Changes to a minibinder against PhoB

The target was the phosphate regulon transcriptional regulatory protein PhoB from Alphaproteobacteria.

Target sequence: MYLAVLADDEPNQLELISYHLQKENFTILTALNGDDAFELIQANKPDIIIIDWMMPGLSGISLTRKIRSNKDIKNIPIIILSARGEDIDTSHGLSAGADDYIAKPFSPLELMARIKSLIRRSKNIKNESELTYAGININNNTKEVTVEGSQIKIGKIEYKILSMLLSRPKYVFSREQIIESVWDNNSLIEDRTVDVHVSRLRRSIKKMNSNRKLIKTIHGFGYSITDEIN

Starting binder sequence: SLEVLEKYFGPFQAKLLLEIRNIKSKEELARKIAALTEEEIKKYIKENKEYQKTKKGGVKIYMSKENFEALEKELKKRKQ

Predicted structure:
Amino acid sequence: MYLAVLADDEPNQLELISYHLQKENFTILTALNGDDAFELIQANKPDIIIIDWMMPGLSGISLTRKIRSNKDIKNIPIIILSARGEDIDTSHGLSAGADDYIAKPFSPLELMARIKSLIRRSKNIKNESELTYAGININNNTKEVTVEGSQIKIGKIEYKILSMLLSRPKYVFSREQIIESVWDNNSLIEDRTVDVHVSRLRRSIKKMNSNRKLIKTIHGFGYSITDEIN
Amino acid sequence: SLEVLEKYFGPFQAKLLLEIRNIKSKEELARKIAALTEEEIKKYIKENKEYQKTKKGGVKIYMSKENFEALEKELKKRKQ
């Protein structure tokens, strides 16, 4: 489930966009002005932000700049919506740090495609048939895993954990994120179960005479895969 | 985050919004909704349809279609 924040002073526009997003498993927080929007964004750290160019209070441009100057929320994808005939404003919107700019009127299908693309890029989640990092290769078509060119055998859960880690090298996945992604939605999984499977995965990689600790425990936060020295 | 959500949406909706974000299955969603009182369900549906006034305008929550339909189904089930 994704969270979006929408800012527009026209309630009907917010309702239209929200209707389409709701069908795509989004929950939406809407604000009729930039100041309320900023507070919601800061408090909730949404997956996507959609801002009308012209709003009372903080304008869309000013709101974008304010988001980009805040270290906790600066990387959240932003789409600016503008009225027809604002060509100069497109340059200002992108220079303020927006990720995309869409002129009104717009197709809901086009908007959804751009939202999904930005979220995918922001999450750095790859849906590829083959993943390679630091001498580890996964082929998702054959389910083969190699370490330094040598095939290894790992369990289904270890495979899913490794695939998740390889999808975003250096990113720290929390135990909750691993549980949510790797196990059946109907399962009740404790954090310590994640630790058991990560330990098994580490041992399987180490058997291939690797001198590197590729899977790191970030105490209090989770797990990552990285080829960087300690 | 709960404090800011409570500022805009009240304590029941703020708590439910945060819990829904972490729900992993349809079964978990159904259990969570079944634990709500009829009054809580009605209040959440009402607030999901209305803007919450602020000093500078207003805010509103639009719940995902799946989650909103689950609330409505539970309410209808209880009414007989």
């Amino acid at each position: 489930m994704y969270l979006a924040v929408l800012a527009d002073d026209e309630p009907n526009q917010l309702e239209l966009i929200s209707y389409h997003l709701q069908k795509e498993n989004f929950t939406i927080l809407t604000a009729l002005n930039g100041d309320d929007a900023f507070e919601l964004i800061q408090a909730n750290k949404p997956d996507i932000i959609i801002i009308d160019w012209m709003m009372p209070g903080l304008s869309g441009i000013s709101l974008t700049r304010k988001i980009r100057s805040n270290k906790d929320i600066k990387n959240i994808p932003i789409i600016i919506l503008s009225a027809r005939g604002e060509d100069i404003d497109t340059s200002h919107g992108l220079s303020a740090g927006a990720d995309d700019y869409i002129a009104k009127p717009f197709s809901p299908l086009e908007l959804m495609a751009r939202i999904k693309s930005l979220i995918r890029r922001s999450k750095n989640i790859k849906n590829e048939s083959e993943l390679t990092y630091a001498g580890i290769n996964i082929n998702n078509n054959t389910k083969e895993v190699t370490v330094e060119g040598s095939q290894i055998k790992i369990g289904k859960i270890e495979y899913k954990i490794l695939s998740m880690l390889l999808s975003r090298p250096k990113y720290v996945f929390s135990r909750e994120q691993i549980i949510e992604s790797v196990w059946d939605n109907n399962s009740l999984i404790e954090d310590r179960t994640v630790d058991v499977h990560v330990s098994r995965l580490r041992r399987s990689i180490k058997k291939m005479n690797s001198n590197r600790k590729l899977i790191k425990t970030i105490h209090g936060f989770g797990y990552s895969i990285t080829d960087e020295i300690n | 985050s709960l404090e800011v959500l409570e500022k805009y949406f009240g304590p029941f909706q703020a708590k439910l919004l945060l819990e829904i974000r972490n729900i992993k299955s349809k079964e978990e969603l159904a259990r969570k909704i079944a634990a709500l009182t009829e009054e809580e369900i009605k209040k959440y549906i009402k607030e999901n349809k209305e803007y919450q006034k602020t000093k500078k305008g207003g805010v509103k929550i639009y719940m995902s279609k799946e989650n909103f339909e689950a609330l409505e189904k539970e309410l209808k089930k209880r009414k007989q």

Nothing was measured in a laboratory, and every structure and outcome here was a computed prediction.

The first design made two changes to the binder, V4I and K60R, and computed binding went up. In helix 1, I4 rested against target A43 just as the valine had. Position 60, on the binder's strand, kept its backbone hydrogen bonds to target T30, and the arginine added a salt bridge to target E15. That charge pair may have helped, although the two changes were not separated. Both were kept in the template, the best design so far.

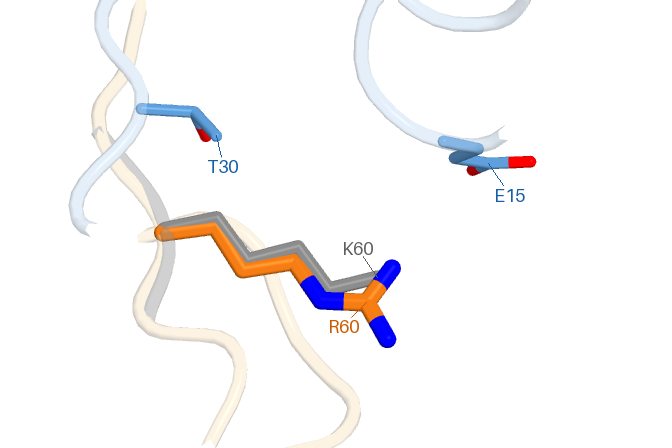
Binder change K60R, with the old side chain in gray, the new one in orange, and target E15 and T30 in blue. Only one of the repeated predictions is pictured each time, with dashes for its possible hydrogen bonds; the description keeps to bonds found in a majority of the models.

F9D was predicted to be severely damaging. Binder F9, in helix 1, had lain against target L29 and L40, and with aspartate there the binder could not be placed reliably. A short, charged side chain was presumably a poor substitute for an aromatic ring covering two leucines.

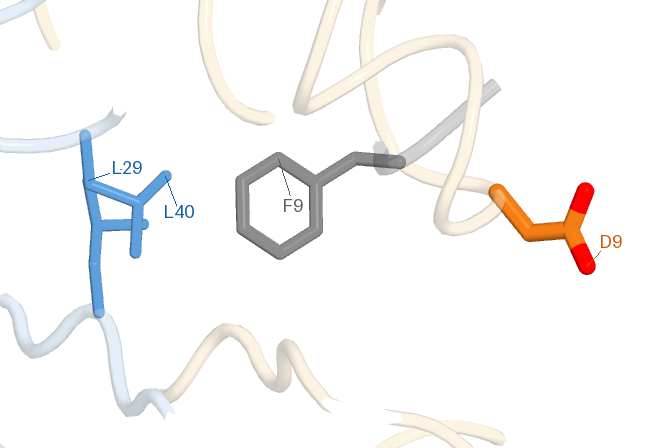
Binder change F9D with target L29 and L40.

With R60L, computed binding went down sharply, and no dependable complex emerged. Leucine could in principle have kept the backbone hydrogen bonds to target T30, but not the salt bridge to target E15. Since the starting lysine had managed without that bridge, the position seemed to prefer a long, positively charged side chain more generally.

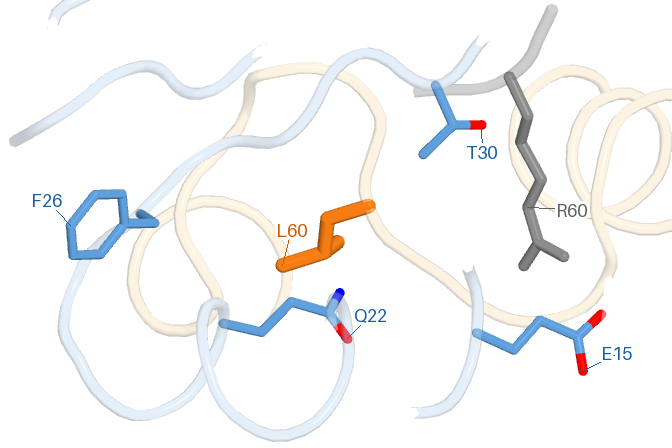
Binder change R60L, laid onto the earlier design's pose, with target E15, Q22, F26 and T30.

The next design combined Y51S and M63P, and the modelled interface deteriorated. Binder Y51, in helix 4, had covered target P11 and L32, whereas the small serine found no lasting partner. Binder T54 also let go of target D36, and binder K56 lost its salt bridge to target D35. The proline preserved the backbone hydrogen bond from loop position 63 to target Q22, so the visible losses clustered near position 51, though either change could have contributed.

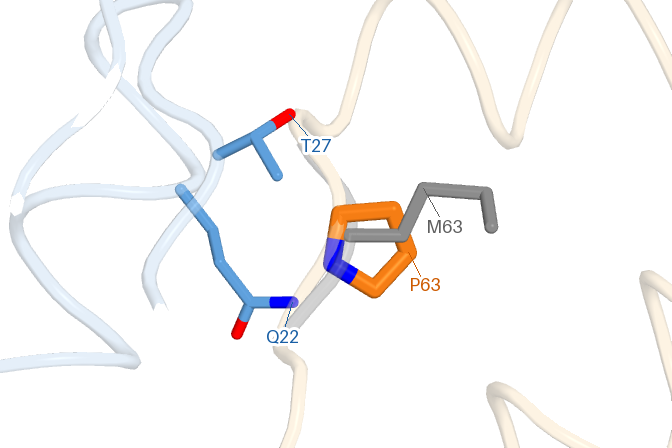
Binder change M63P with target Q22 and T27.

I61E was computed to be highly unfavorable. From the binder's strand, I61 had leaned on target T27 and L29, and the glutamate left no trustworthy binding mode. As with F9D, the likely cost was bringing a carboxylate to the nonpolar surface around target L29.

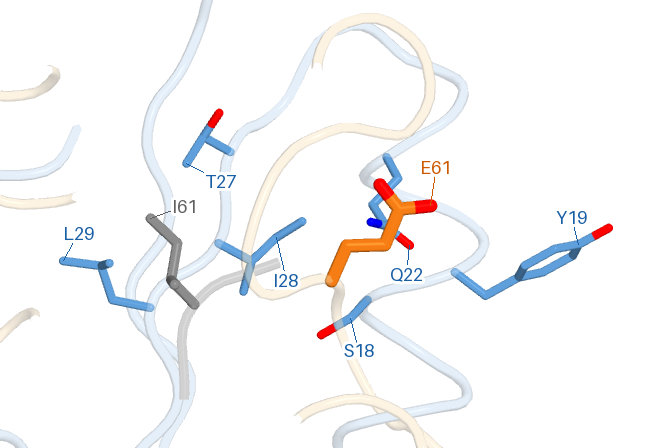
Binder change I61E, laid onto the earlier design's pose, with target residues including T27, I28 and L29.

When V59N and S64Q were made together, computed binding fell steeply, leaving the binder's placement uncertain. These loop residues flanked the binder's strand. V59 had sat against target A31, D36 and L40, while S64 had touched target N25 and hydrogen-bonded through its backbone to target F26 and T27. Asparagine may have been too polar for the first site, or glutamine too large for the second.

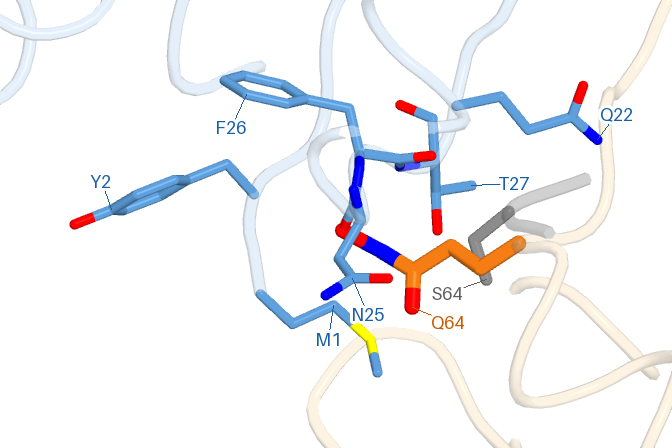
Binder change S64Q with target residues including N25, F26 and T27.

R21T, in helix 2, was predicted to be very damaging. The arginine had lain along target M1 and L3 and donated a hydrogen bond to the backbone of target N44. Threonine gave no convincing complex, probably because it was too short for either job, and it is also less comfortable in a helix.

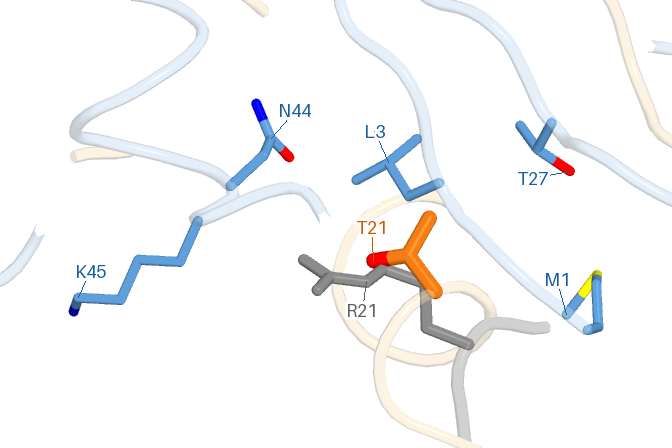
Binder change R21T with target residues including M1, L3 and N44.

With I23V and M63Y, both in loops, the modelled interface improved. Binder position 23 had no persistent target contact before or after, and position 63 kept its backbone hydrogen bond to target Q22. Elsewhere, binder Y51 gained a hydrogen bond to target T30, and binder I61 lost touch with target T27. The contacts of the changed residues did not explain the gain. Both changes entered the template.

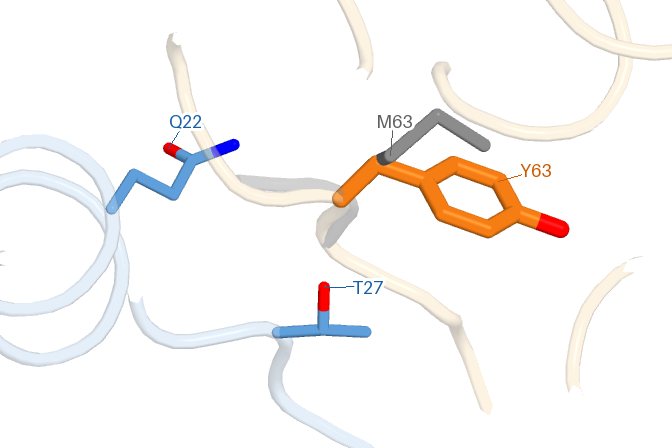
Binder change M63Y with target Q22 and T27.

K56R was predicted to be tolerated, with computed binding essentially level. Like the lysine, this loop arginine made a backbone hydrogen bond to target N33 and a salt bridge to target D35, and it added some packing against N33. Either positive side chain apparently served, and the template kept its lysine.

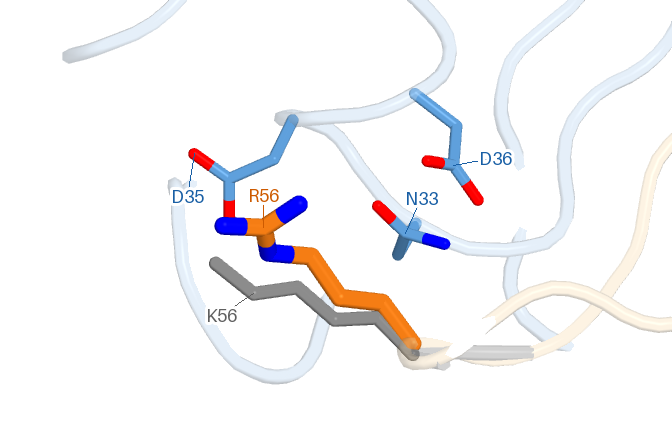
Binder change K56R with target N33, D35 and D36.

R60P sent computed binding far down, and the binder found no well-defined position. In the template, R60 no longer showed its salt bridge to target E15, but its backbone still bonded to target T30. Proline has no amide hydrogen and fits poorly in a paired strand, so it probably broke that pairing.

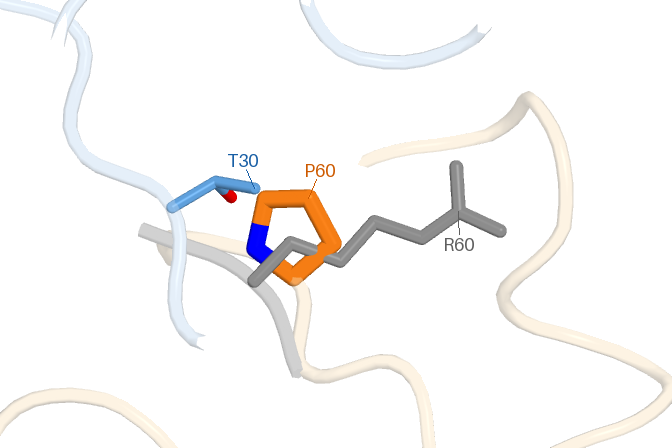
Binder change R60P with target T30.

The pair Y8R and R60W was computed to be strongly unfavorable. Binder Y8, in helix 1, had hydrogen-bonded to target D36 and E39 while its ring rested on them and on target L40. Arginine made salt bridges to both acids but gave up the packing on E39 and L40. Binder W60 kept the backbone bonds to target T30. The loss of the tyrosine ring, of the charge at position 60, or of both may have outweighed the new salt bridges.

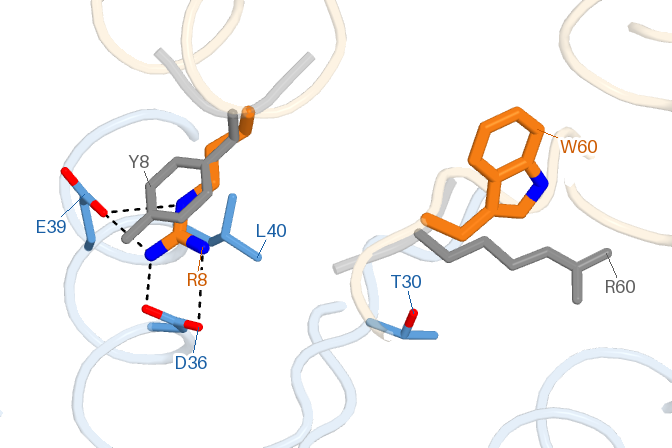
Binder changes Y8R and R60W with target T30, D36, E39 and L40.

N67F, in helix 5, was predicted to be advantageous. The asparagine had only grazed target M1 and T27, and the phenylalanine held no regular target contact, so the effect may have been indirect. Binder E66 gained a hydrogen bond to target N25. Binder R21 left target M1 and traded its bond to the backbone of target N44 for bonds to that residue's side chain and the backbone of target A43. F67 joined the template.

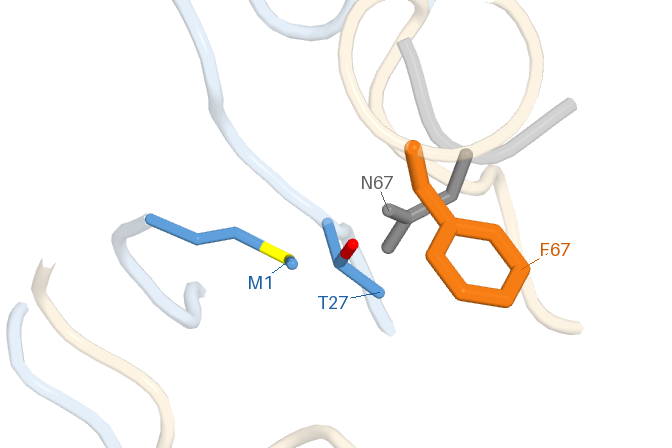
Binder change N67F with target M1 and T27.

S25T and K65D came next, and computed binding went up. Binder T25, in a loop, brushed target M1, where the serine had made no consistent contact. In helix 5, D65 kept the lysine's backbone hydrogen bond to target Q22 and its packing on target Q22 and K23. An acid beside K23 plausibly relieved repulsion between like charges, but no salt bridge appeared and neither change was tried alone. Both were carried forward.

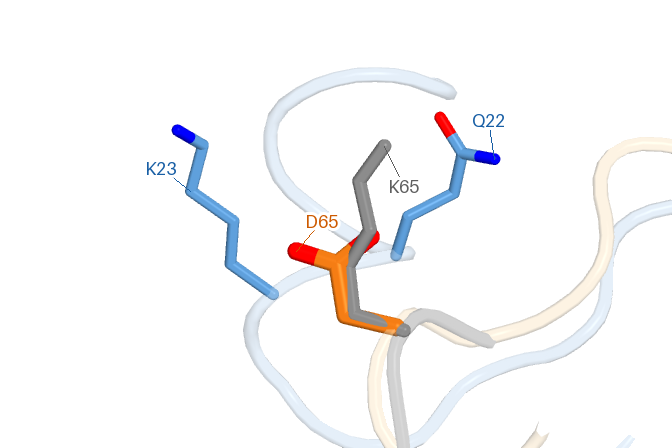
Binder change K65D with target Q22 and K23.

With L18E in helix 2 and L29Q in helix 3, the modelled interface deteriorated. Neither binder position engaged the target steadily, before or after, yet target M1 lost its backbone hydrogen bond with binder K24 and its contact with binder S64. Replacing two leucines with polar residues may have disturbed the packing of the binder's own helices.

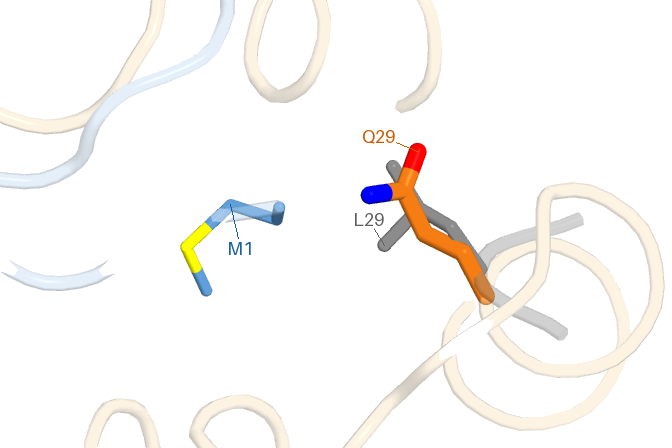
Binder change L29Q with target M1.

I61A was computed to be unfavorable. The isoleucine had rested on target L29, while alanine only skimmed target I28 and L29. The penalty was milder than glutamate's had been on an earlier template, which suggested that this strand position needed nonpolar bulk and suffered further from a charge.

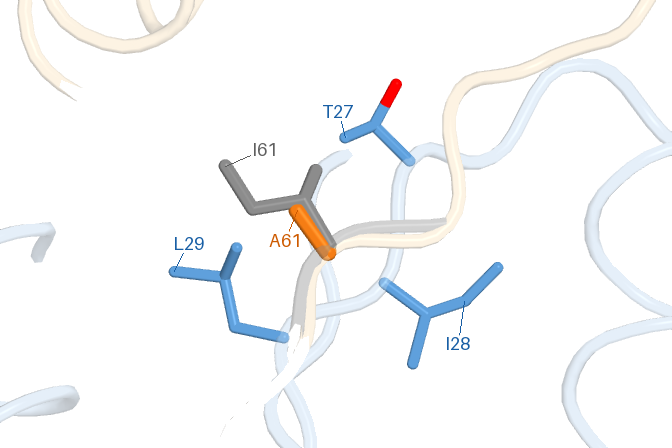
Binder change I61A with target T27, I28 and L29.

Combining L29Q with Y63M brought computed binding down a long way. Binder Q29 made a glancing contact with target M1, and binder M63 retained the backbone bond to target Q22. Elsewhere, backbone hydrogen bonds were lost from binder G58 and R60 to the side chain of target T30, and between binder K24 and target M1. The binder seemed to have seated less well, though this design could not assign the cause.

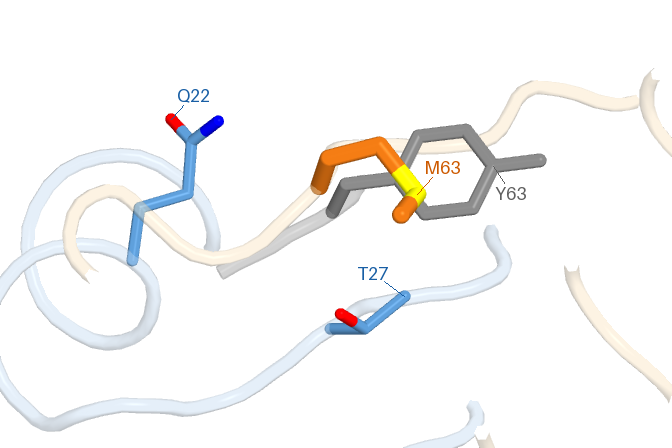
Binder change Y63M, with the old binder laid onto the new pose, beside target Q22 and T27.

F12Y together with Y63M was predicted to be highly damaging. Binder position 12, in helix 2, had no settled target contact with either ring. Binder M63 kept its bond to target Q22 and now touched target T27, but the bonds from binder G58 and R60 to the side chain of target T30 again disappeared. That repetition cast suspicion on the shared change, Y63M.

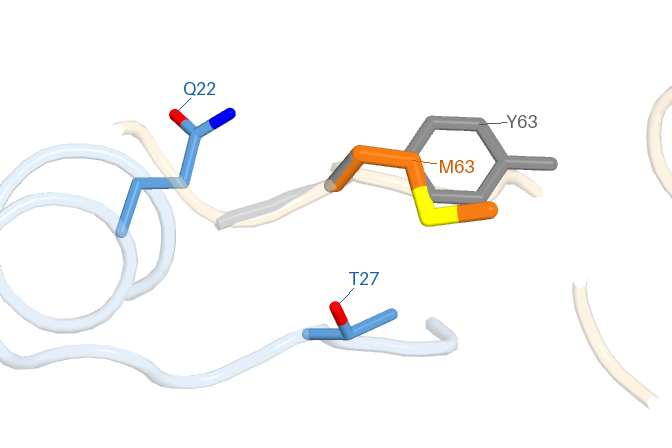
Binder change Y63M, from the design with F12Y, beside target Q22 and T27.

With Y63M alone, the modelled interface deteriorated, though less than with either pair. Methionine again touched target T27, and the same bonds to target T30 were lost, as was the one between binder K24 and target M1. Tyrosine therefore appeared to matter in itself, perhaps by steadying the neighboring strand. The larger losses in the pairs suggested that L29Q and F12Y each added a cost.

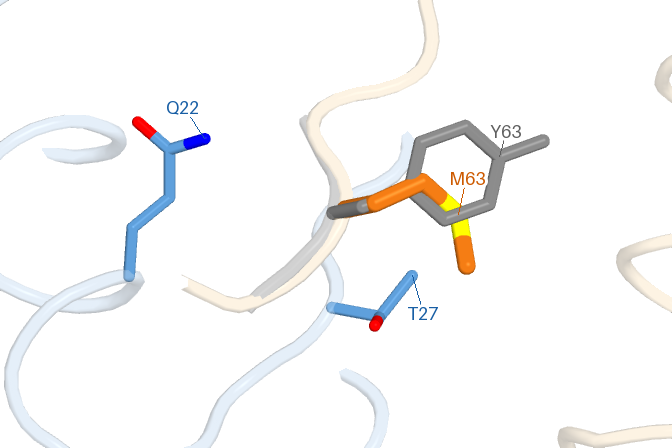
Binder change Y63M alone, with target Q22 and T27.

The best design overall was the template reached with S25T and K65D, which carried V4I, I23V, S25T, K60R, M63Y, K65D and N67F. Its computed binding was far above that of the start, and its interface was predicted with confidence.

Final binder sequence: SLEILEKYFGPFQAKLLLEIRNVKTKEELARKIAALTEEEIKKYIKENKEYQKTKKGGVRIYYSDEFFEALEKELKKRKQ

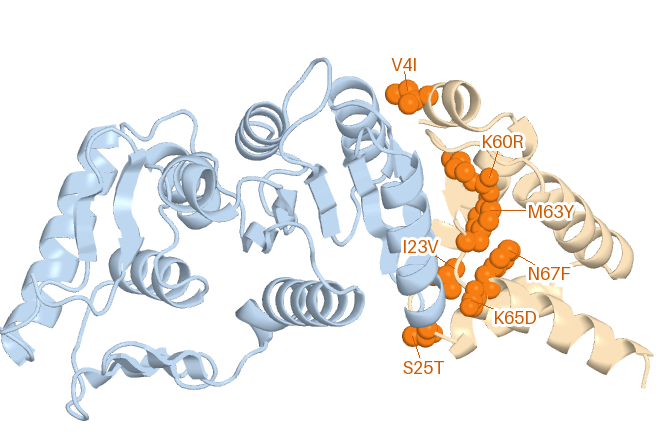
The whole final complex, with the target in pale blue, the binder in pale orange and the side chains that differ from the start as orange spheres.

The predictions favored a binder that paired its backbone with the target's strand, through binder R60, Y62 and S64 against target T30, I28 and F26, with the Y62 ring lying across target E15, S18 and Q22. Beside this pairing, target L29 and L40 called for sizeable nonpolar side chains, supplied by binder F9, L17 and I61. Around that center, the favored binder had a tyrosine at position 8 for target D36, E39 and L40, and a long arginine at 21 reaching target A43 and N44. Positive residues suited binder positions 56 and 60, tyrosine suited 63 and phenylalanine suited 67, the last two apparently acting indirectly. Aspartate at binder position 65, near target K23, was supported only as part of a pair.

The predictions argued against acids at binder positions 9 and 61, shorter side chains at 21 and 61, and leucine or proline at 60. Paired changes also counselled caution about removing the binder's tyrosines at 8 and 51, altering the loop residues at 59 and 64, or making its helical leucines at 18 and 29 polar. Computed binding was best where the backbone hydrogen bonds along the target's strand stayed intact and target L29 stayed covered.